# Substitutions in an antibody Fv against a bacterial MOSC domain protein

A leucine on a β-strand is the landmark of this site, touched by both antibody chains and neighboured by acidic side chains and accessible backbone. It belongs to the target, a bacterial MOSC domain-containing protein, of which the sequence here may be a single domain.

Target: MGSLLGIYLRPAPGASVVGAEEARAVQGRGLEGDHARGGARQVTLLAREAWNEACAEVGTELDPSLRRANLLVEGVDLVRALGGVLRVGEVRIRLRGETTPCRLMEEARPGLLRALAPAGRGGVYGEVIGGGTLRCGDPVELEG

Starting Fv: VH: EVTLKESGPALVKPTQTLTLTCTFSGFSFGYVDQAIGWIRQPPGKALEWLANIYYNDDKYYNPSLKNRLTISKDTSKNQVVLTMTNMDPVDTATYYCARNIFIGRIVWGQGTMVTVSS VL: DIQMTQSPSSLSASVGDRVTITCLASEDVRIRLAWYQQKPGKAPKLLIYALHLLQSGVPSRFSGSGSGTDYTLTISSLQPEDFATYYCQQMKSKLWTFGGGTKVEIK

A model of the two together, with the target as the first chain:
């Protein structure tokens, strides 16, 4: 199974992310301490493997928190999981769509925007349909 | 390329204060989970963590050495500085600067040998 | 603060042996555990981070595991280049606490 490697909270639009070892996920809202306010994009996820592939194409190792996704995961195919429910520890997230990287990635490293273009590399977003506490190290698996 | 370079005196007399500087390049010290720290190793002995400073200026010290250590950063100069007071011959060691990239992936400098002797 | 107790302090082994090194933490460090290899006169080299993730360029004969307070580095088939000192390290508490090291020597 996969695991949760990191939790990153975005306290305001454009602000630096804040790393956490745990965070509370609230059904219908997203993560406490994050600026997201419900809707379809309550939480965003990035696969470590996809980030690493993009970094390899641009010849450097970049901190995945640069992508500003809330949850860094490994060992799960996020694109294949779209439309389904991802369980992260006790938290349940319905995956709704792919996130689209913007020019901030190209500003961080020339070529990174192109390297993130293949499906799934830029991450996904979803809705919290079952709340609880997320902790780094929690198992990650697709339900059903 | 990410680089870390330790600089400071090779020889210090007992009771003097050691000042070590870590100069880094190839990254911006401002992303979450990033920290730079110092670790020492006396000849033939185990690694001993000394101190680290995080991107947000949070500082953490080895409790057994806390009263002797001060760590600081100057991001405009890409430097982290360690000060260790009241040096003693038992403090003779190789001193390493190290950086946490993310989630525990640490990159080490080459180290600098500091001898404490009369 | 979190203490790391590493055992054994040394061991003798032959090429091809399976080697197991244990690190006991004073509290659960979750995935914030790393393993390093150090050869004489060199800086430590990262082998494993985030409990079980292999650093790039590290052979697959190295593996990390553990849960709760007990953590293990395993070398499935010891090679001549693996005779070195190994350290565990925790980073959960923001302190970078190292274990005392395990010297692996040729038998």
């Amino acid at each position: 199974m996969g695991s949760l490697l990191g939790i990153y909270l975005r306290p305001a639009p454009g602000a630096s992310v804040v790393g956490a070892e745990e965070a509370r996920a609230v059904q219908g809202r997203g993560l406490e301490g994050d600026h997201a306010r419900g809707g379809a994009r309550q939480v965003t996820l990035l696969a470590r493997e996809a980030w690493n592939e993009a970094c390899a194409e641009v010849g450097t190792e970049l901190d995945p928190s640069l992508r500003r996704a809330n949850l860094l995961v490994e060992g799960v195919d996020l694109v294949r999981a779209l439309g389904g429910v991802l369980r992260v520890g006790e938290v349940r997230i319905r995956l709704r769509g792919e996130t689209t990287p913007c020019r901030l990635m190209e500003e961080a490293r020339p070529g990174l925007l192109r390297a993130l273009a293949p499906a799934g590399r830029g991450g996904v977003y979803g809705e919290v349909i079952g709340g609880g506490t997320l902790r780094c190290g929690d198992p990650v698996e697709l339900e059903g | 390329e990410v680089t870390l370079k330790e600089s400071g005196p090779a020889l210090v007399k007992p009771t003097q204060t050691l000042t070590l500087t870590c100069t880094f390049s190839g990254f911006s010290f401002g992303y979450v989970d990033q920290a730079i720290g110092w670790i020492r190793q006396p000849p033939g002995k185990a690694l001993e963590w000394l101190a680290n400073i995080y991107y947000n200026d949070d500082k953490y010290y080895n409790p057994s050495l806390k009263n002797r250590l001060t760590i600081s950063k100057d991001t405009s100069k890409n430097q982290v500085v360690l000060t260790m007071t009241n040096m003693d011959p038992v403090d003779t060691a190789t001193y390493y600067c190290a950086r946490n990239i993310f989630i525990g992936r640490i990159v080490w400098g080459q180290g600098t040998m500091v001898t404490v002797s009369s | 603060d979190i203490q790391m107790t590493q055992s054994p302090s040394s061991l003798s082994a032959s090429v091809g042996d399976r080697v197991t090194i244990t690190c006991l933490a004073s509290e659960d460090v979750r995935i914030r555990l790393a393993w390093y290899q150090q050869k004489p006169g060199k800086a430590p080299k990262l082998l494993i981070y985030a409990l079980h993730l292999l650093q790039s360029g590290v052979p697959s004969r190295f593996s990390g595991s553990g849960s709760g307070t007990d953590y293990t580095l395993t070398i499935s088939s010891l090679q001549p280049e693996d005779f070195a000192t190994y350290y565990c390290q925790q980073m959960k508490s923001k302190l970078w606490t190292f274990g005392g090291g395990t010297k692996v020597e040729i038998k």

Binder residues carry H: for the heavy chain or L: for the light chain, and target residues have no prefix. Numbering runs sequentially along each chain rather than following an antibody scheme. The structures and binding effects described here, however plausible, are computed predictions, not measurements.

At the start, the landmark leucine, L5, meets H:I103, L:I31 and L:L53. Salt bridges join L:R30 to D138, L:R32 to E21 and H:R105 to E61. Each candidate is built on the running best and compared with it.

## H:F102I and L:Y49P

The CDR-H3 and framework substitutions H:F102I and L:Y49P are predicted to weaken binding greatly. In the starting design, H:F102 rests against the target's D63 and P64, while L:Y49 only grazes R48. The candidate has no reliable pose, so its contacts are unknown. Proline removes a backbone NH and could distort the framework just before CDR-L2, but that effect cannot be separated from the loss of the phenyl ring. Neither substitution is kept.

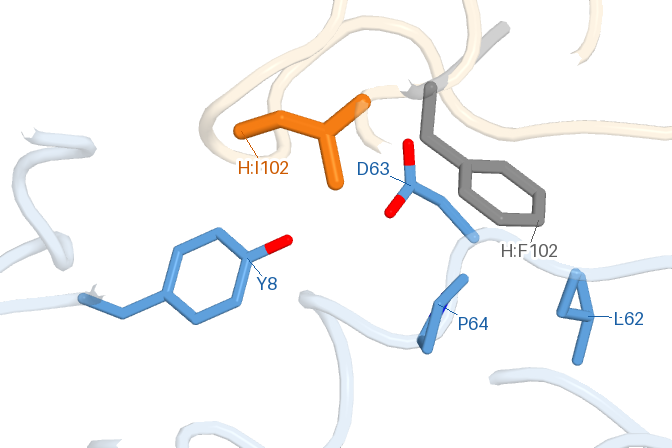
H:F102I is shown with the old side chain in gray, the new one in orange, and target residues Y8, L62, D63 and P64 in blue. Dashes in these pictures mark polar contacts in a single prediction; a bond that most other predictions lack is treated as absent in the text.

## H:R105K and L:I31H

With H:R105K and L:I31H in place, predicted binding falls sharply. The lysine in CDR-H3 preserves the salt bridge to E61. In CDR-L1, isoleucine lies against L5, C136 and G137, whereas histidine touches S3 and G137. Losing the nonpolar contact with L5 and C136 seems the likelier cause, though neither substitution is tested alone. The starting design remains the running best.

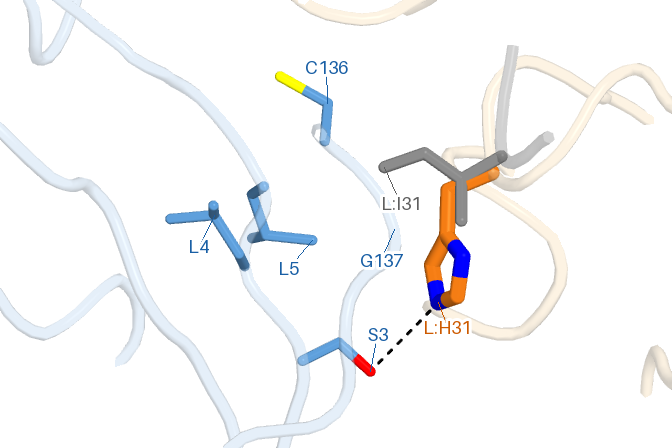
L:I31H is shown beside target residues S3, L5, C136 and G137.

## H:D33Y

In this binder, H:D33Y boosts predicted binding. The CDR-H1 aspartate scarcely reaches Y8 and G19. Tyrosine lies against Y8 and hydrogen-bonds to the backbone of I7 and A20, while nearby H:Y31 gains contact with D63. A larger, neutral side chain plausibly suits these strands better than a carboxylate with no charged partner. This candidate becomes the running best.

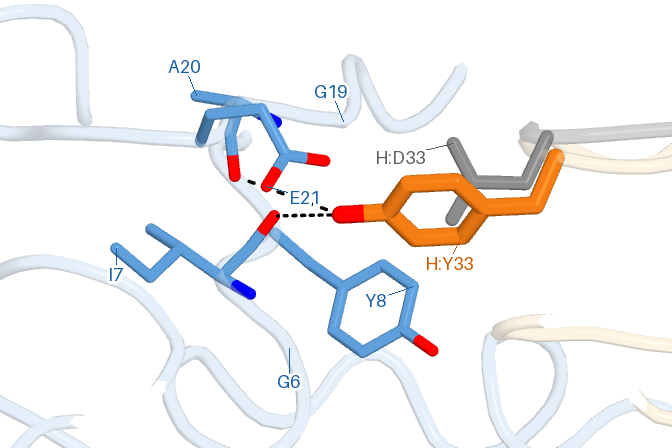
H:D33Y is shown with target residues I7, Y8, G19 and A20.

## H:I103K and L:R32W

The affinity of the H:I103K, L:R32W variant is estimated to be far below that of the running best. L:R32 ordinarily bonds to the L5 backbone, pairs with E21 and touches C136. Tryptophan keeps only E21 as a partner, without the charge pairing. The CDR-H3 lysine takes over the backbone bond and salt bridge, and H:F102 moves from P64 to L5. Supplying those polar contacts from another loop apparently does not replace the original arrangement, and the pair is dropped.

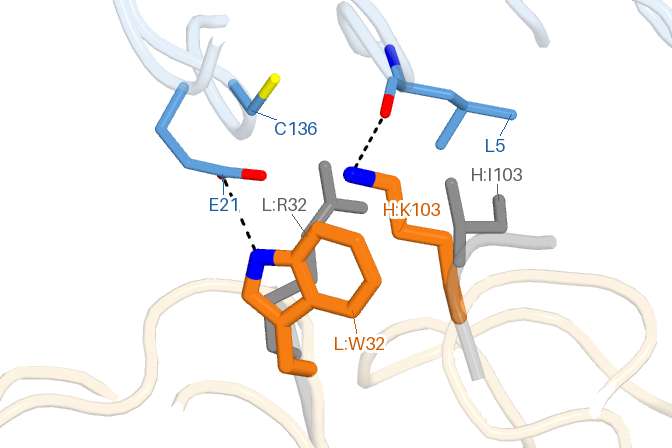
L:R32W and H:I103K are shown around target residues L5, E21 and C136.

## L:R30S and L:A50F

For the mutant carrying L:R30S and L:A50F, modelled binding is greatly diminished. L:R30 touches R135, bonds to the C136 backbone and pairs with D138, and serine lacks both its reach and its charge. L:A50, in CDR-L2, just brushes L5 and may have no room to grow into a phenylalanine. Both explanations are tentative, because the candidate cannot be placed confidently on the target. The running best stands.

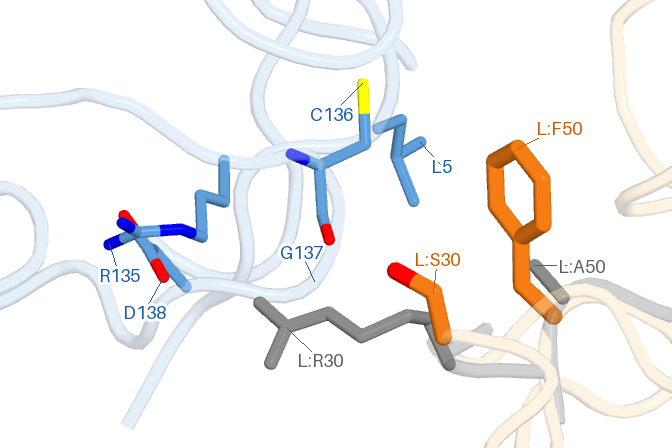
L:R30S and L:A50F are laid onto the earlier design's pose, near target residues L5, R135, C136 and D138.

## H:V32T and H:Y33N

The CDR-H1 substitutions H:V32T and H:Y33N leave predicted binding about as it is. Threonine touches V17 in place of valine's Y8 and V18. Asparagine trades the tyrosine's contacts for packing and a backbone hydrogen bond at G19. H:Y31 also loses D63, and L:R30 loses R135. The loop seems able to meet these strands in more than one way, but with no gain the pair is not adopted.

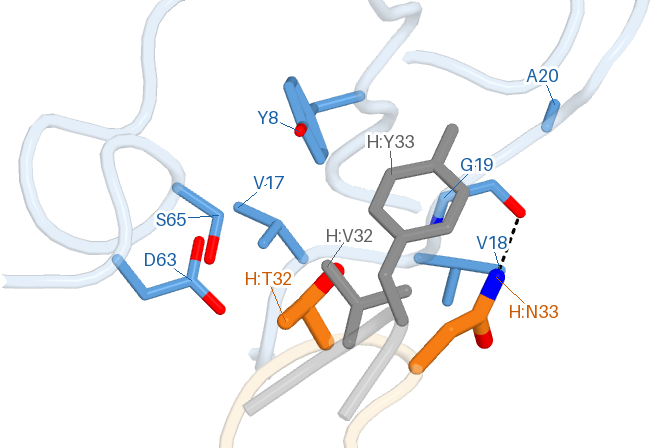
H:V32T and H:Y33N are shown with target residues Y8, V17, V18, G19 and A20.

## H:I103F and L:R32Y

With H:I103F and L:R32Y in place, computed binding drops steeply. No dependable pose emerges. Tyrosine cannot reproduce the arginine's salt bridge to E21, and aromatic rings at both positions may crowd the area around L5. Either substitution could be responsible, and neither is carried forward.

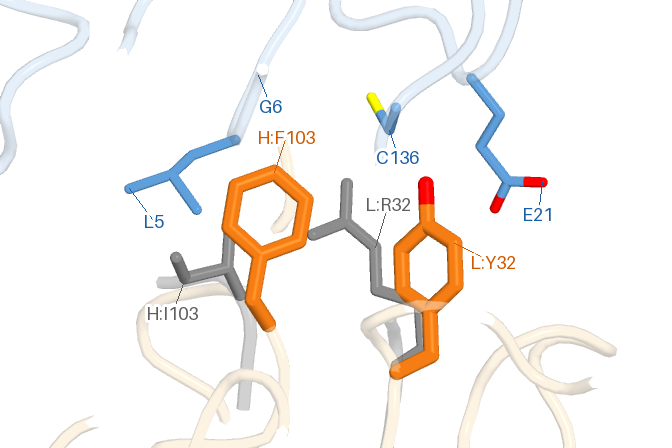
L:R32Y and H:I103F are shown near target residues L5, G6, E21 and C136.

## H:Y31A and H:Y33M

In this binder, H:Y31A and H:Y33M do not appreciably alter predicted binding. Alanine gives up the contacts with D63 and L66, and methionine settles on G19 without the tyrosine's hydrogen bonds. The pose shifts, bringing H:I101 against D63 and L:R32 closer against E21, while H:V32 leaves Y8 and L:R30 leaves R135. Gains may offset losses, which suggests that neither tyrosine is indispensable. The running best still carries only H:D33Y.

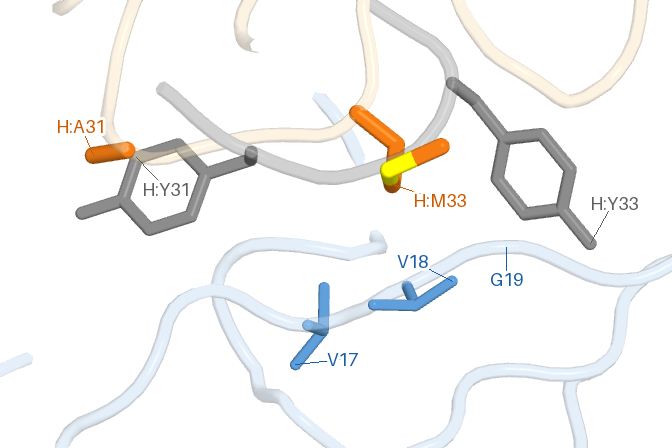
H:Y33M and H:Y31A are shown near target residues V17, V18 and G19, with the old binder laid onto the new pose.

## H:V32G and H:F102W

The affinity of the H:V32G, H:F102W variant is estimated to be higher than that of the running best. Phenylalanine sits on P64 and L72 in the running best, but tryptophan spreads across G6, Y8, G19 and E21. Target glycines leave the backbone uncovered, which can suit a broad side chain.

H:G32 gives up valine's contacts with Y8 and V18, and H:Y31 loses D63. H:Y33 exchanges its bonds to I7 and A20 for bonds from its own backbone to D63 and S65. Glycine may be making room for tryptophan at Y8, although the credit cannot be divided. Both substitutions enter the running best.

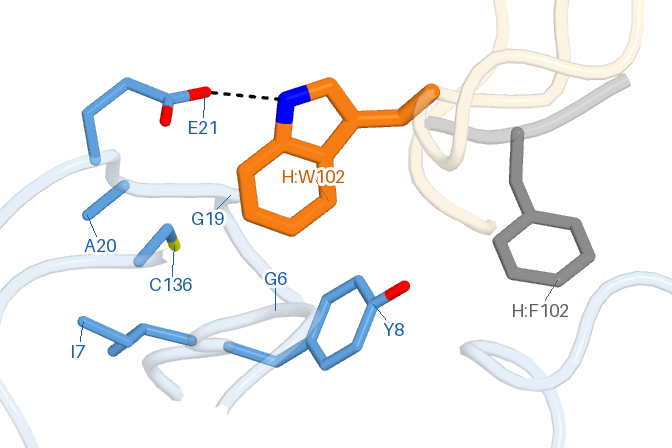
H:F102W is shown with target residues G6, Y8, G19 and E21.

## L:H52R

For mutant L:H52R, predicted binding is essentially preserved. In the running best, this CDR-L2 histidine only skims S3 and E74. Arginine finds no lasting partner despite the nearby glutamate, and the H:Y33 backbone loses its bond to D63. The position appears peripheral, and histidine stays.

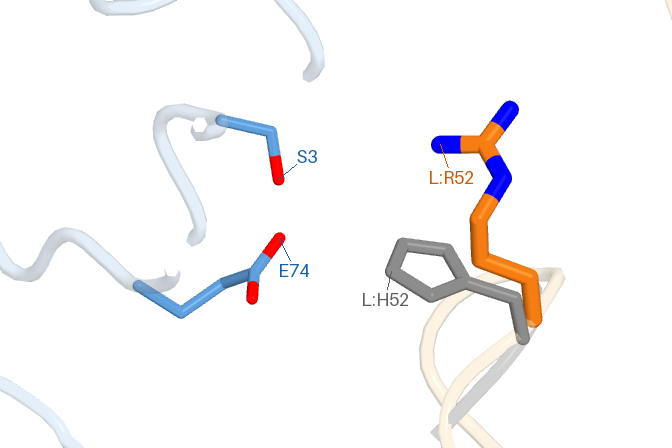
L:H52R is shown near target residues S3 and E74.

## H:G32N and H:I103W

The heavy-chain substitutions H:G32N and H:I103W are expected to weaken binding severely. Asparagine touches V17 and bonds to its backbone. Tryptophan presses on L5, G6 and L72, where isoleucine only lightly meets Y8, P64 and L72. Meanwhile, H:Y33 loses its backbone bonds to D63 and S65, and H:Y55 loses its bond to the V17 backbone. The added bulk may win local contacts by displacing its neighbours. The candidate is set aside.

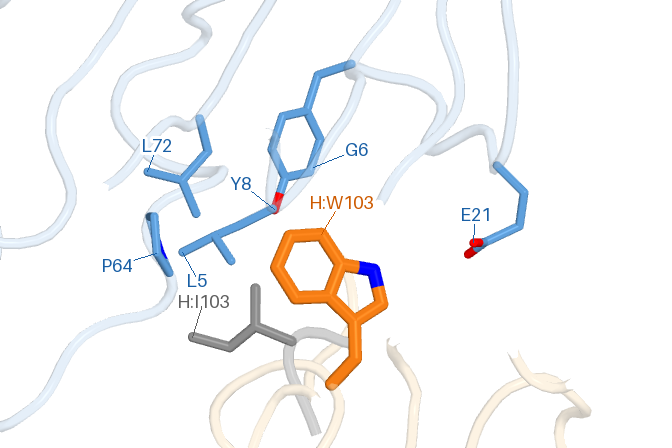
H:I103W is shown among target residues L5, G6, Y8, P64 and L72.

## H:I101N

With H:I101N in place, modelled binding falls. This CDR-H3 isoleucine leans on D63, which asparagine hardly touches, and the H:Y33 backbone bonds to D63 and S65 disappear. A polar group might look a natural partner for aspartate, yet the isoleucine's shape seems more useful here. H:I101 is retained.

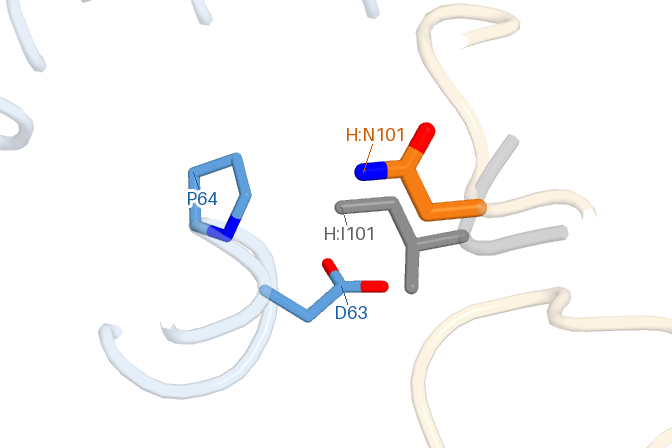
H:I101N is shown beside target residues D63 and P64.

## L:R30K and L:R32F

In this binder, L:R30K and L:R32F greatly reduce predicted binding. The original arginines each combine a salt bridge with a hydrogen bond to the target backbone. Lysine keeps the charge but lacks the branched guanidinium group, and phenylalanine offers neither charge nor a hydrogen-bond donor. That loss is a plausible cause, though there is no trustworthy pose to check it against. Both arginines stay.

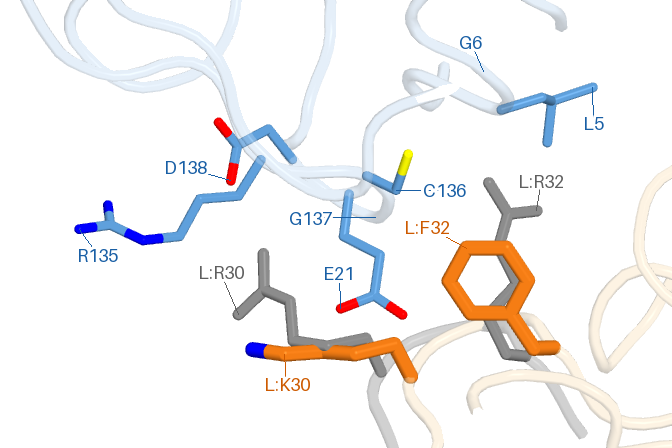
L:R32F and L:R30K are shown with target residues L5, E21, C136 and D138.

## L:L53F

The L:L53F variant's affinity is estimated to be lower than that of the running best. Phenylalanine keeps the CDR-L2 leucine's contacts with L5 and R48 and adds E74, while the H:G30 backbone gains a bond to S16. H:W102, however, leaves Y8 and meets R48. The local contacts do not explain the decline, though the larger ring may disturb the fit elsewhere. Leucine is kept.

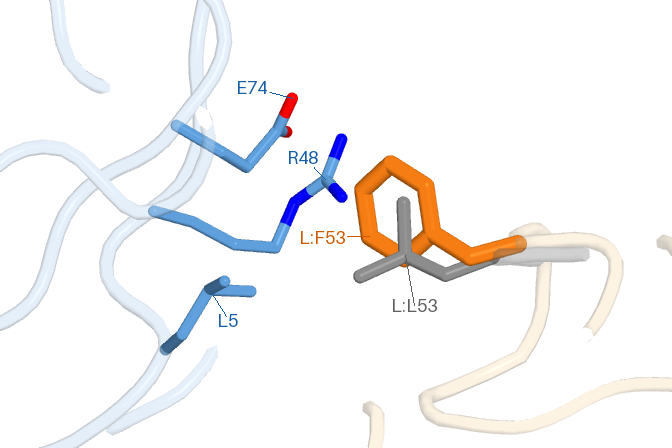
L:L53F is shown with target residues L5, R48 and E74.

## H:W102L and H:R105I

For the mutant carrying H:W102L and H:R105I, computed binding is enhanced. Leucine holds on to G6 and Y8 while releasing G19 and E21, and H:I103 settles against L72. H:I105 only grazes E61, so that salt bridge is gone, as are the H:Y33 backbone bonds to D63 and S65. These changes are mostly losses and do not readily explain the gain. Smaller side chains may let CDR-H3 sit more comfortably, but neither is tested alone. The pair joins the running best.

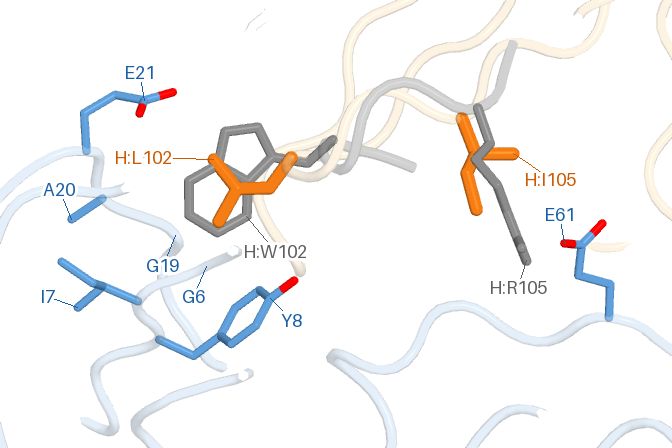
H:W102L and H:R105I are shown with target residues G6, Y8, G19, E21 and E61.

## H:Y33N and L:L53F

The CDR-H1 and CDR-L2 substitutions H:Y33N and L:L53F are predicted to weaken binding greatly. Asparagine loses the tyrosine's contact with G19, and phenylalanine trades R48 for S3. H:Q34 gains D63 and L:Y49 gains E74, but H:L102 comes away from G6 and Y8, and H:I103 from P64. As with L:L53F alone, position H:102 loses Y8, hinting that the ring unseats CDR-H3. The asparagine, tolerated in an earlier setting, may add to the damage here. Neither is kept.

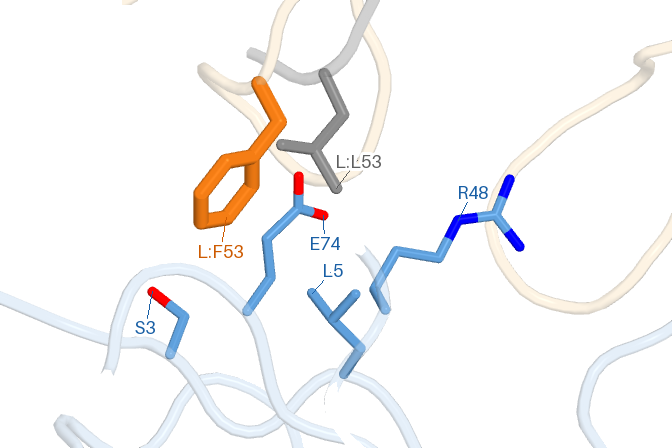
L:L53F is shown among target residues S3, L5, R48 and E74.

## The resulting design

The overall best carries H:V32G, H:D33Y, H:F102L and H:R105I, with the light chain unchanged. It is predicted to bind far better than the starting Fv, and its interface is modelled with confidence.

Final Fv: VH: EVTLKESGPALVKPTQTLTLTCTFSGFSFGYGYQAIGWIRQPPGKALEWLANIYYNDDKYYNPSLKNRLTISKDTSKNQVVLTMTNMDPVDTATYYCARNILIGIIVWGQGTMVTVSS VL: DIQMTQSPSSLSASVGDRVTITCLASEDVRIRLAWYQQKPGKAPKLLIYALHLLQSGVPSRFSGSGSGTDYTLTISSLQPEDFATYYCQQMKSKLWTFGGGTKVEIK

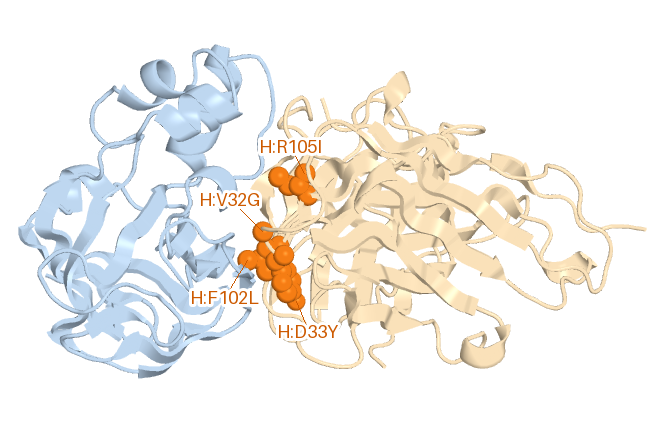
The whole final complex is shown with the target in pale blue, the binder in pale orange, and the side chains that differ from the start as orange spheres.

## What this target wants from a binder

The predictions favor aliphatic side chains around L5, supplied by L:I31, L:L53 and H:I103. Phenylalanine at L:53 is unfavorable by itself. Every candidate that replaces either isoleucine also fares poorly, though always alongside another substitution.

They also favor arginines at L:30 and L:32, which pair with D138 and E21 and bond to the backbone of C136 and L5. This evidence likewise comes from paired substitutions. The salt bridge to E61, by contrast, appears dispensable.

In the heavy chain, the favored arrangement puts isoleucine rather than asparagine at H:101 against D63, and a hydrophobic side chain at H:102 over G6 and Y8. Leucine does best there, in company with H:G32 and H:I105. CDR-H1 is more forgiving, although tyrosine is preferred to aspartate at H:33.

The predictions argue against crowding L5 with aromatic rings, removing the CDR-L1 arginines and, more tentatively, placing proline in the framework at L:49.